The ribosomal silencing factor RsfS from Verrucomicrobiota poses a mixed chemical problem. The site considered here is rich in aromatic and aliphatic side chains, spread over strands, loops and short helices, with several aspartates among them. A binder has to cover the greasy surface without leaving those negative charges stranded away from water or a partner.

The target sequence is: MEPEELAKSCAQFASDKKAEGIVVLDMREISTFTDFFVICSGTSEPHLKAIAGEIESRLRVDHGVRPAAVDGFPASQWIVLDYMQVIVHVFHQERRDFYSLEDLWSDAPRLPLAL

The starting design, a three-helix minibinder of 74 residues, is: ESAMDEVRILLRKVLKAAGSPEEAREVWNEFLDLMREFAKSGKDREEALEELLEKLKEILEELEEKKEEEEEEQ

A model of the two together, with the target as the first chain:
């Protein structure tokens, strides 16, 4: 699966579970360790798990794609799904500004999304 | 803002000093672990950023020491 397609699929699956503030950062020109970040928010720990679970399940069932690593399960306000060329960050809405990943990578172009 | 700018600049230096994409990924994962620890500590954001900056300086020094050791072996 191509990394851009993978990133857009993650964004769509997050949207299907009502994630908020979904952005895809294009990391290809500013990073060597990944191609895209997908960043979104949920309102509660169960909501974060539902978002991450939908992404993981849909990629597995529809494309046979599995993450290289998963972090932040089961009790977290920040879940990470690491697909190598795409890294998904699911934040609790109250903690997203604390971590400020978008500020750390503020020069990354954002992909346009049709969600 | 000033502390976030310093962290951003230094993180990019450390990631560039990593010798491979695999090493850069390891640095990024270490940085994520530090961010999680600070979130658990109860520190405010500014204090956490200053500690992140100190840790990044330590990582950069280690990477620079490796380069100096390699040059001395010639």
């Amino acid at each position: 699966m191509e990394p851009e397609e993978l990133a857009k699929s993650c964004a769509q699956f997050a949207s299907d579970k009502k994630a908020e503030g979904i952005v895809v950062l294009d990391m290809r020109e500013i990073s060597t360790f990944t191609d895209f970040f997908v960043i979104c928010s949920g309102t509660s720990e169960p909501h974060l798990k539902a978002i991450a679970g939908e992404i993981e399940s849909r990629l597995r069932v529809d494309h046979g794609v599995r993450p290289a690593a998963v972090d932040g399960f089961p009790a977290s306000q920040w879940i990470v799904l690491d697909y190598m060329q795409v890294i998904v960050h699911v934040f609790h809405q109250e903690r997203r500004d604390f971590y400020s990943l978008e500020d750390l990578w503020s020069d990354a172009p954002r992909l346009p999304l049709a969600l | 803002e000033s502390a976030m700018d310093e962290v951003r600049i230094l993180l990019r230096k450390v990631l560039k000093a990593a010798g491979s994409p695999e090493e850069a990924r390891e640095v990024w994962n270490e940085f994520l672990d530090l961010m999680r620890e600070f979130a658990k500590s109860g520190k405010d954001r500014e204090e956490a950023l200053e500690e992140l900056l100190e840790k990044l300086k330590e990582i950069l020094e280690e990477l620079e020491e490796k380069k100096e050791e390699e040059e001395e072996e010639q």

Every structure here is computed, and every effect comes from comparing predicted interfaces, with nothing measured at the bench.

At the start, the binder's first helix lies along the target's D103, L104 and W105. Its second helix runs from the target's T32 and F33 across W78 to F98 and Y99, and the beginning of its third helix meets F98 too. Each mutant is made from the incumbent, the best design so far, and compared with it. Substitutions always refer to the binder.

## Mutant 1: L11F+R12Y+K43Q

L11F+R12Y+K43Q comes out far behind the starting design in the prediction. The model cannot place this binder with confidence, so there are no new contacts to read. In the incumbent, L11 and K43 only graze the target, while R12 hydrogen-bonds to the backbone of target L104, rests against W105 and forms a salt bridge with D107. Tyrosine cannot supply that charge, which makes it a suspect, but the three substitutions cannot be separated.

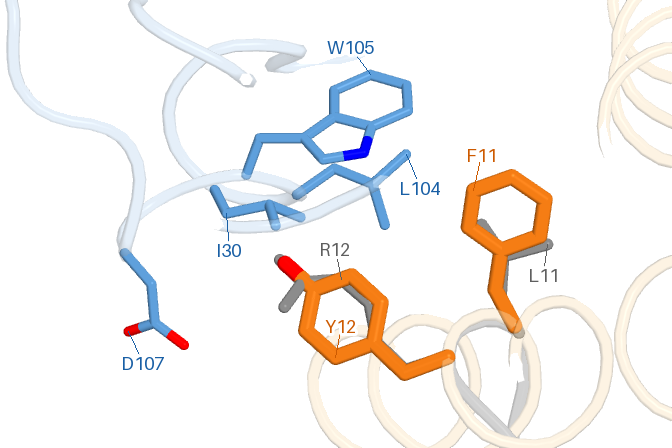
R12Y and L11F beside target I30, L104, W105 and D107, with old side chains in gray, new ones in orange and target residues in blue. These views use one predicted model apiece and draw its polar contacts as dashes; only those that persist from model to model count as bonds in the text.

## Mutant 2: E68A

With E68A, predicted binding is essentially unchanged. This position on the third helix has no persistent contact with the target as either glutamate or alanine, so the interface has little to lose or gain. The starting design stays.

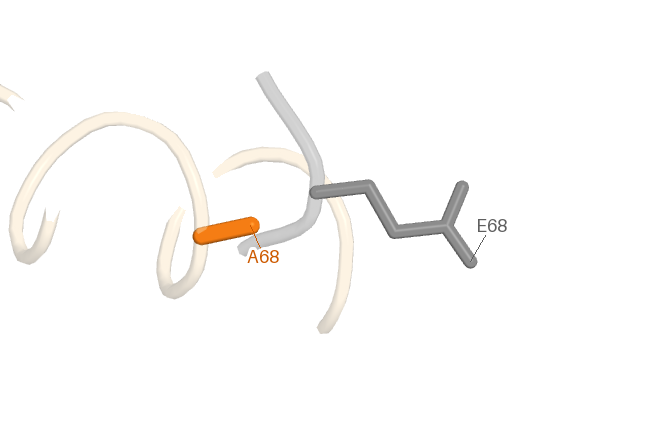
The site of E68A, with no target residue near enough to draw.

## Mutant 3: L32M

The modelled interface improves with L32M. Both leucine and methionine at this second-helix position lie against the target's W78, so the partner is the same. Methionine is unbranched and more flexible, and its polarizable sulfur suits aromatic rings, so it may simply fit the indole more closely. This mutant becomes the incumbent.

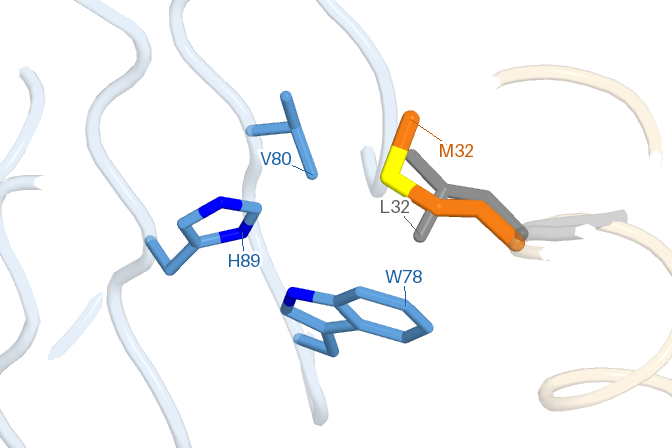
L32M with target W78, V80 and H89.

## Mutant 4: L11I+P21V+R36W

L11I+P21V+R36W is predicted to be severely damaging. The binder's R36 forms a salt bridge with target D71, and both packs against W78 and hydrogen-bonds to its backbone. Tryptophan gives all that up for a contact with target S76. Meanwhile, the binder's I11 and V21 only brush the target where leucine and proline sat against L104 and T32. The lost arginine contacts are the most conspicuous change, though their share of the damage is unknown.

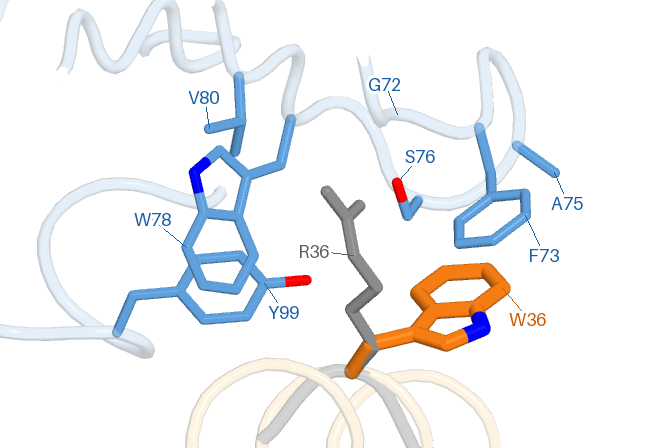
R36W among target G72, F73, A75, S76, W78, V80 and Y99.

## Mutant 5: K43M

K43M scores above the incumbent. The residue sits in the loop between the second and third helices and makes only glancing contact with target F98, before and after, so the contacts do not explain the gain. M43 is carried forward alongside M32.

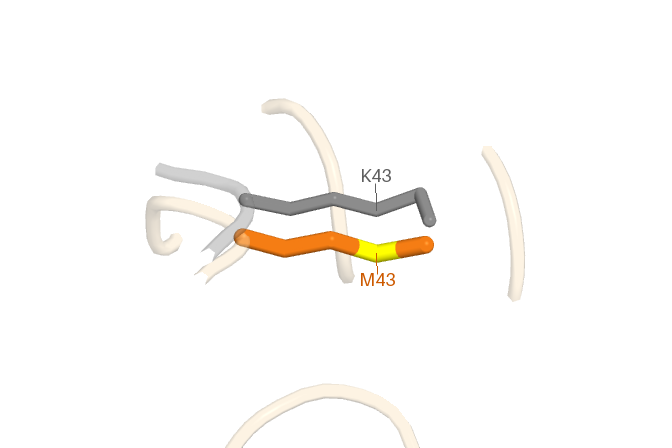
The site of K43M, where no target residue is close enough to be shown.

## Mutant 6: R8G+A39S+R45V

Predicted binding is greatly reduced by R8G+A39S+R45V, and the binder shifts on the target. Its R8 had hydrogen-bonded to the backbone of target D103 and L104, which glycine has no side chain to do. Its R45 had lain against target F98, hydrogen-bonded to S100 and the D97 backbone, and paired with D103.

In the new pose, the binder's V45 meets target F73, S39 has left the F98 and Y99 rings that alanine covered, and M4 and L11 lose their hold on the target. Removing two arginines from the same stretch plausibly unmoors the binder, although none of these substitutions is tested alone.

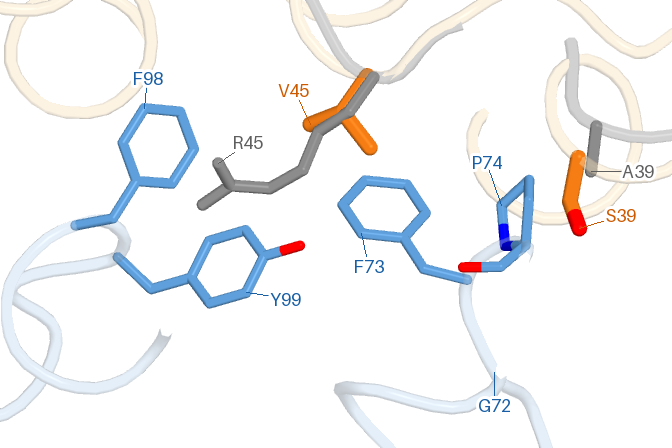
R45V and A39S, with the old binder laid onto the new pose, near target G72, F73, P74, F98 and Y99.

## Mutant 7: R25L

R25L on its own makes the modelled interface deteriorate sharply. From the second helix, R25 forms a salt bridge with target D82, hydrogen-bonds to the backbone of F33 and M84, and lies against both of those side chains. Leucine keeps only the packing with F33. The inference is that nonpolar contact is not enough here: arginine offers a greasy stem and also a charged tip that satisfies a carboxylate and backbone carbonyls.

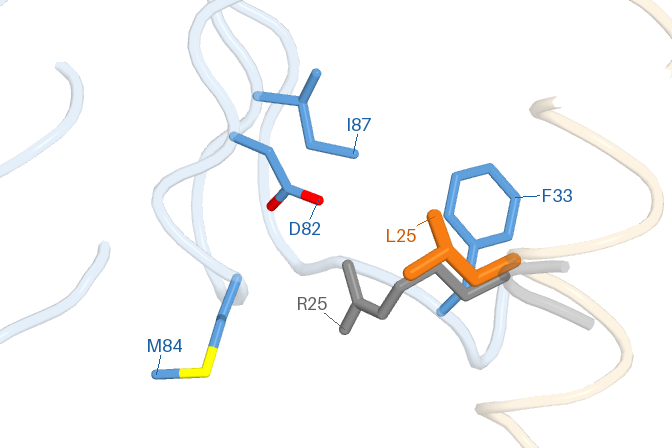
R25L facing target F33, D82, M84 and I87.

## Mutant 8: L10V+F38Y+A48M

L10V+F38Y+A48M comes out ahead in the prediction. Position 48, on the third helix, contacts target F98 as both alanine and methionine, and the longer side chain may cover more of the ring. The binder's Y38 loses the faint touch that phenylalanine had with F98, position 10 stays out of the interface, and L11 picks up packing against target W105. The credit cannot be divided, and all three substitutions join the incumbent.

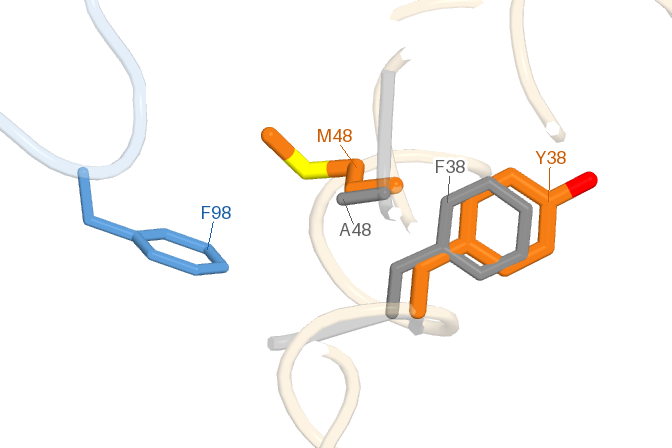
A48M and F38Y around target F98.

## Mutant 9: P21Y+F31P+R36Q

P21Y+F31P+R36Q scores far below the incumbent. The binder's F31 had rested on target L104, whereas proline makes no lasting contact and, lacking an amide hydrogen, is likely to disturb the second helix. Q36 still lies against target W78 but loses the backbone hydrogen bond and the salt bridge to D71. Y21 does make new hydrogen bonds, to the backbone of target F33 and M84, a reminder that added contacts can accompany a poorer design overall.

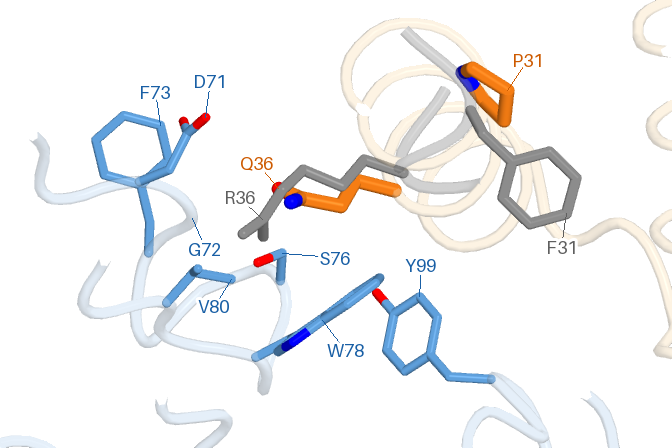
R36Q and F31P, shown with target D71, G72, F73, S76, W78, V80 and Y99.

## Mutant 10: L15G

L15G is predicted to be damaging. Leucine at this first-helix position packs against the target's F33 and W105. Glycine gives up both and instead hydrogen-bonds through its backbone to target T32. Contacts rearrange nearby, with the binder's W28 losing target L101 and L104. The leucine probably helps to fill a shared hydrophobic cluster, and glycine may also loosen the helix.

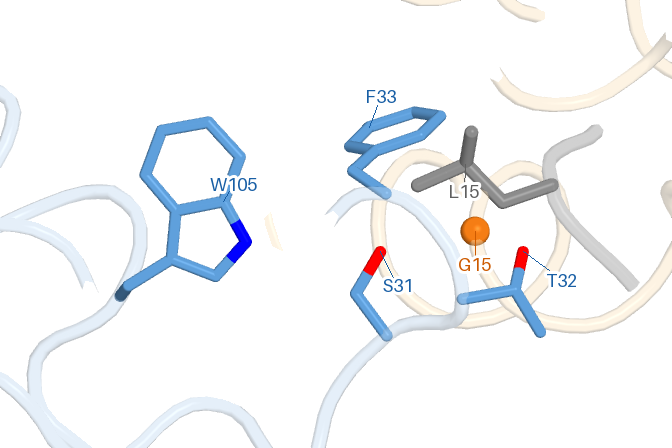
L15G next to target S31, T32, F33 and W105.

## Mutant 11: R12K+L15F+W28N

The combination R12K+L15F+W28N falls behind in the prediction. The binder's W28 had reached target F33, F37, L101, L104 and W105, and the small, polar asparagine keeps only F33. K12 preserves the salt bridge to target D107, but not the hydrogen bond to L104 or the packing on W105. F15 retains leucine's partners and adds target S31. Emptying the tryptophan's pocket is a likely cost, though it is not isolated here.

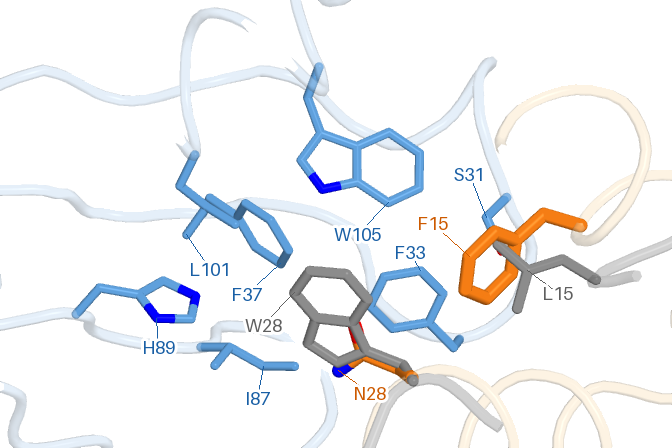
W28N and L15F amid target S31, F33, F37, I87, H89, L101 and W105.

## Mutant 12: E61K

E61K is predicted to be tolerated, with no clear gain or loss. Neither side chain at this third-helix position has a steady partner on the target, and the binder's L11 slips off target W105 without evident cost. Extra positive charge this far from the acidic site seems to achieve little, and the incumbent stays.

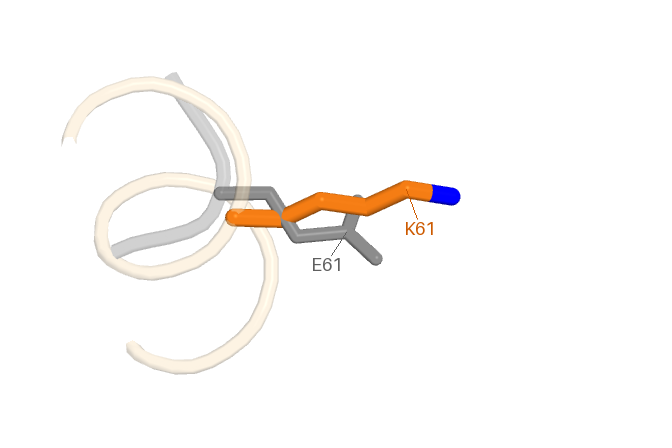
The site of E61K, with no target residue within drawing range.

## Mutant 13: R12W

Predicted binding drops steeply with R12W. Tryptophan packs against target I30, abandoning the arginine's salt bridge with D107, its hydrogen bond to the L104 backbone and its contact with W105. This single substitution suggests that bulk cannot replace a long, positively charged hydrogen-bond donor here. That reading also fits the tyrosine of mutant 1 and the lysine of mutant 11, which does only part of the job.

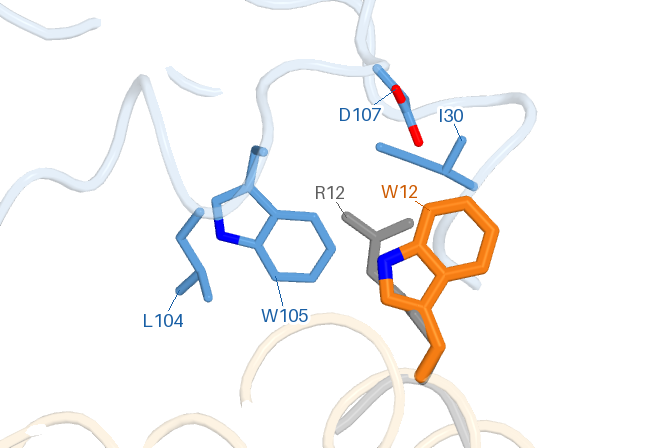
R12W with target I30, L104, W105 and D107.

## Mutant 14: V7A

V7A scores below the incumbent. Valine and alanine on the first helix both sit at the very edge of target L104, and elsewhere the binder's R8 even gains a hydrogen bond to target S106. The contacts do not account for the loss, though valine might help to support the binder's own helix packing.

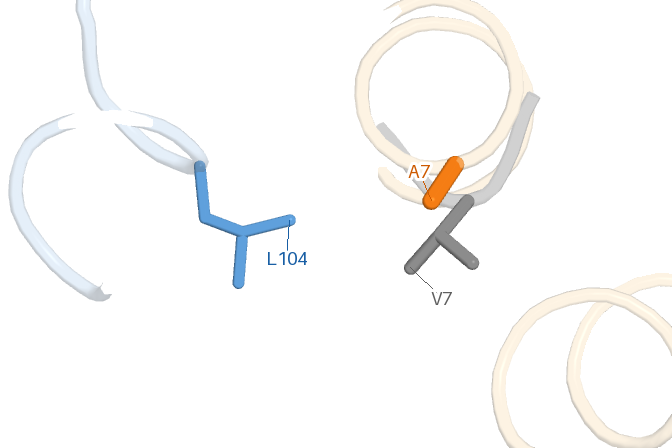
V7A beside target L104.

## Mutant 15: P21G

P21G leaves the modelled interface about as good as before. Proline, at the start of the second helix, rests on target T32, while glycine only skims T32 and F33. That peripheral contact appears dispensable, but with nothing gained the incumbent keeps its proline.

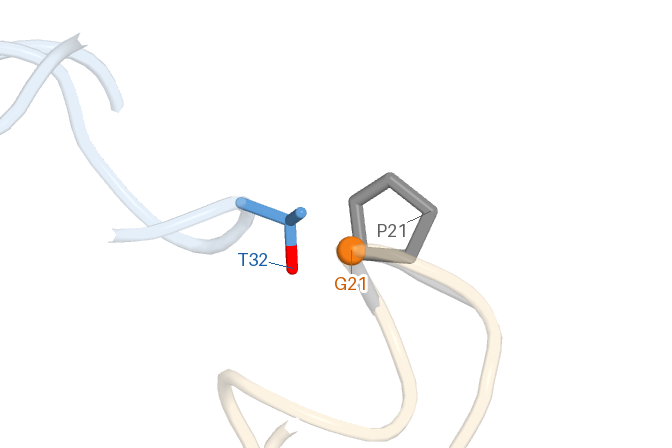
P21G near target T32.

## Mutant 16: R12K+M35F+M48F

R12K+M35F+M48F comes out well behind in the prediction, a large loss. K12 again keeps only the salt bridge to target D107. F35 holds on to target W78 and L101 but loses Y99, and F48 leaves target F98 for a light touch on Y99. The binder's W28 and F31 also lose target L104. Rigid rings may fit this aromatic surface less readily than flexible methionines, but the lysine could share the blame.

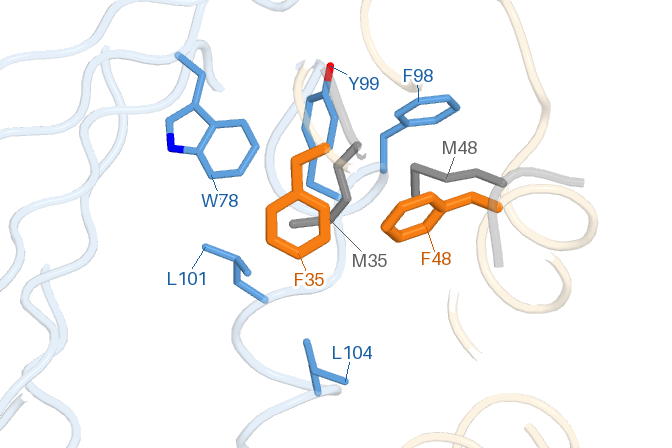
M35F and M48F with target W78, F98, Y99, L101 and L104.

## Mutant 17: L11F+P21E+R36N

The modelled interface deteriorates badly with L11F+P21E+R36N. The binder's F11 and E21 keep their predecessors' partners, but N36 has no steady contact with the target, so the links to D71 and W78 vanish. The binder's W28 also loses target L101, L104 and W105, perhaps because the larger F11 crowds it. Every replacement of R36 has lost the D71 salt bridge and fared poorly, though always in company with substitutions at other positions.

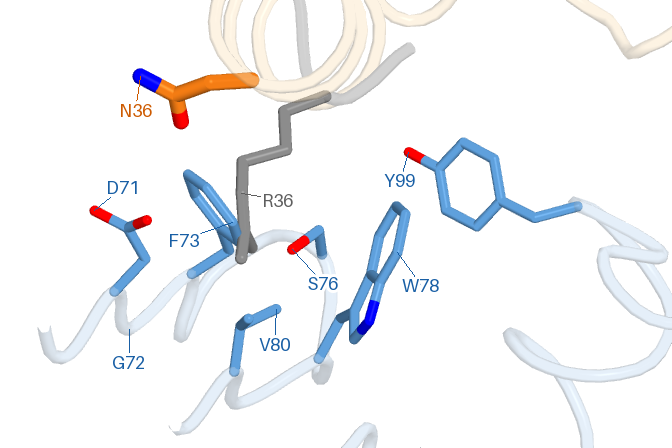
R36N among target G72, F73, S76, W78, V80, Y99 and D71.

## Mutant 18: D44S

D44S makes no appreciable difference to predicted binding. Aspartate and serine in this binder loop both just graze target F98, so the negative charge seems to matter little. The substitution is not kept.

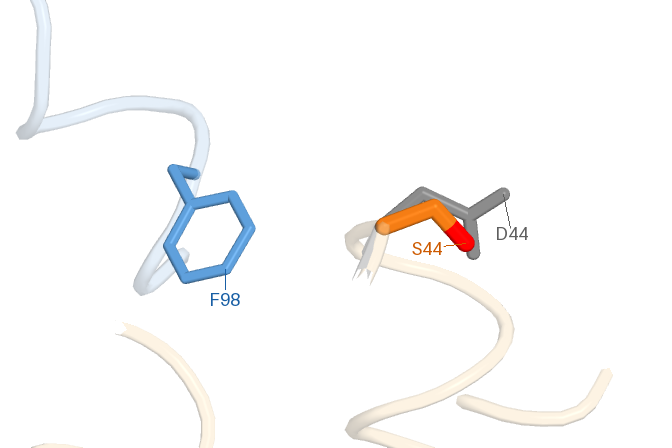
D44S near target F98.

## Mutant 19: E1M+V14A+P21I

E1M+V14A+P21I is predicted to be advantageous. Positions 1 and 14 have no regular contact with the target before or after, and I21 only brushes target T32 and F33 where proline packed against T32. Nothing in these contacts explains the improvement or singles out a substitution. All three are kept.

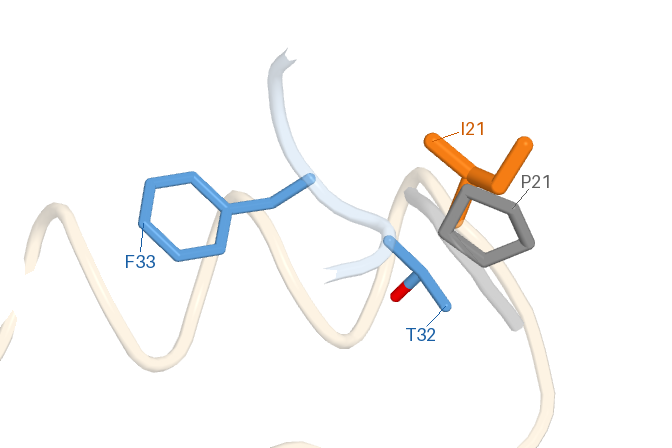
P21I with target T32 and F33.

## What the target wants

The best design is mutant 19, which carries E1M+L10V+V14A+P21I+L32M+F38Y+K43M+A48M. It scores far above the starting design, and its interface is predicted with confidence.

Its sequence is: MSAMDEVRIVLRKALKAAGSIEEAREVWNEFMDLMREYAKSGMDREEMLEELLEKLKEILEELEEKKEEEEEEQ

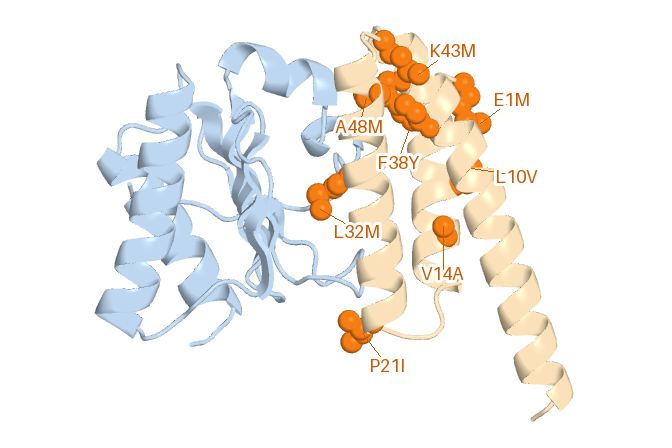
The whole final complex, with the target in pale blue, the binder in pale orange and the side chains that differ from the start as orange spheres.

The predictions favor a hydrophobic centre bordered by arginines. The clearest cases are the binder's R12, which pairs with target D107, and R25, which pairs with target D82. Each also packs on the target and hydrogen-bonds to its backbone, and replacing either alone with a hydrophobic residue is very costly in the model. The binder's R36, facing target D71, and R8 and R45, facing target D103, appear to work similarly, though the evidence comes only from combined substitutions.

In the centre, the predictions favor a sizeable hydrophobic residue at binder position 15, against target F33 and W105, and retaining W28 and F31, which both meet target L104. Flexible methionines at binder positions 32, 35 and 48 appear to suit the target's W78, Y99 and F98, with only M32 tested alone. The binder's V7 and M43 are also favored, for reasons the contacts leave open, while positions 21, 44, 61 and 68 accept at least some change.

The things to avoid, according to the predictions, are trading the arginines for neutral side chains, hollowing out the hydrophobic cluster, and probably putting proline in mid-helix or rigid rings where the methionines lie.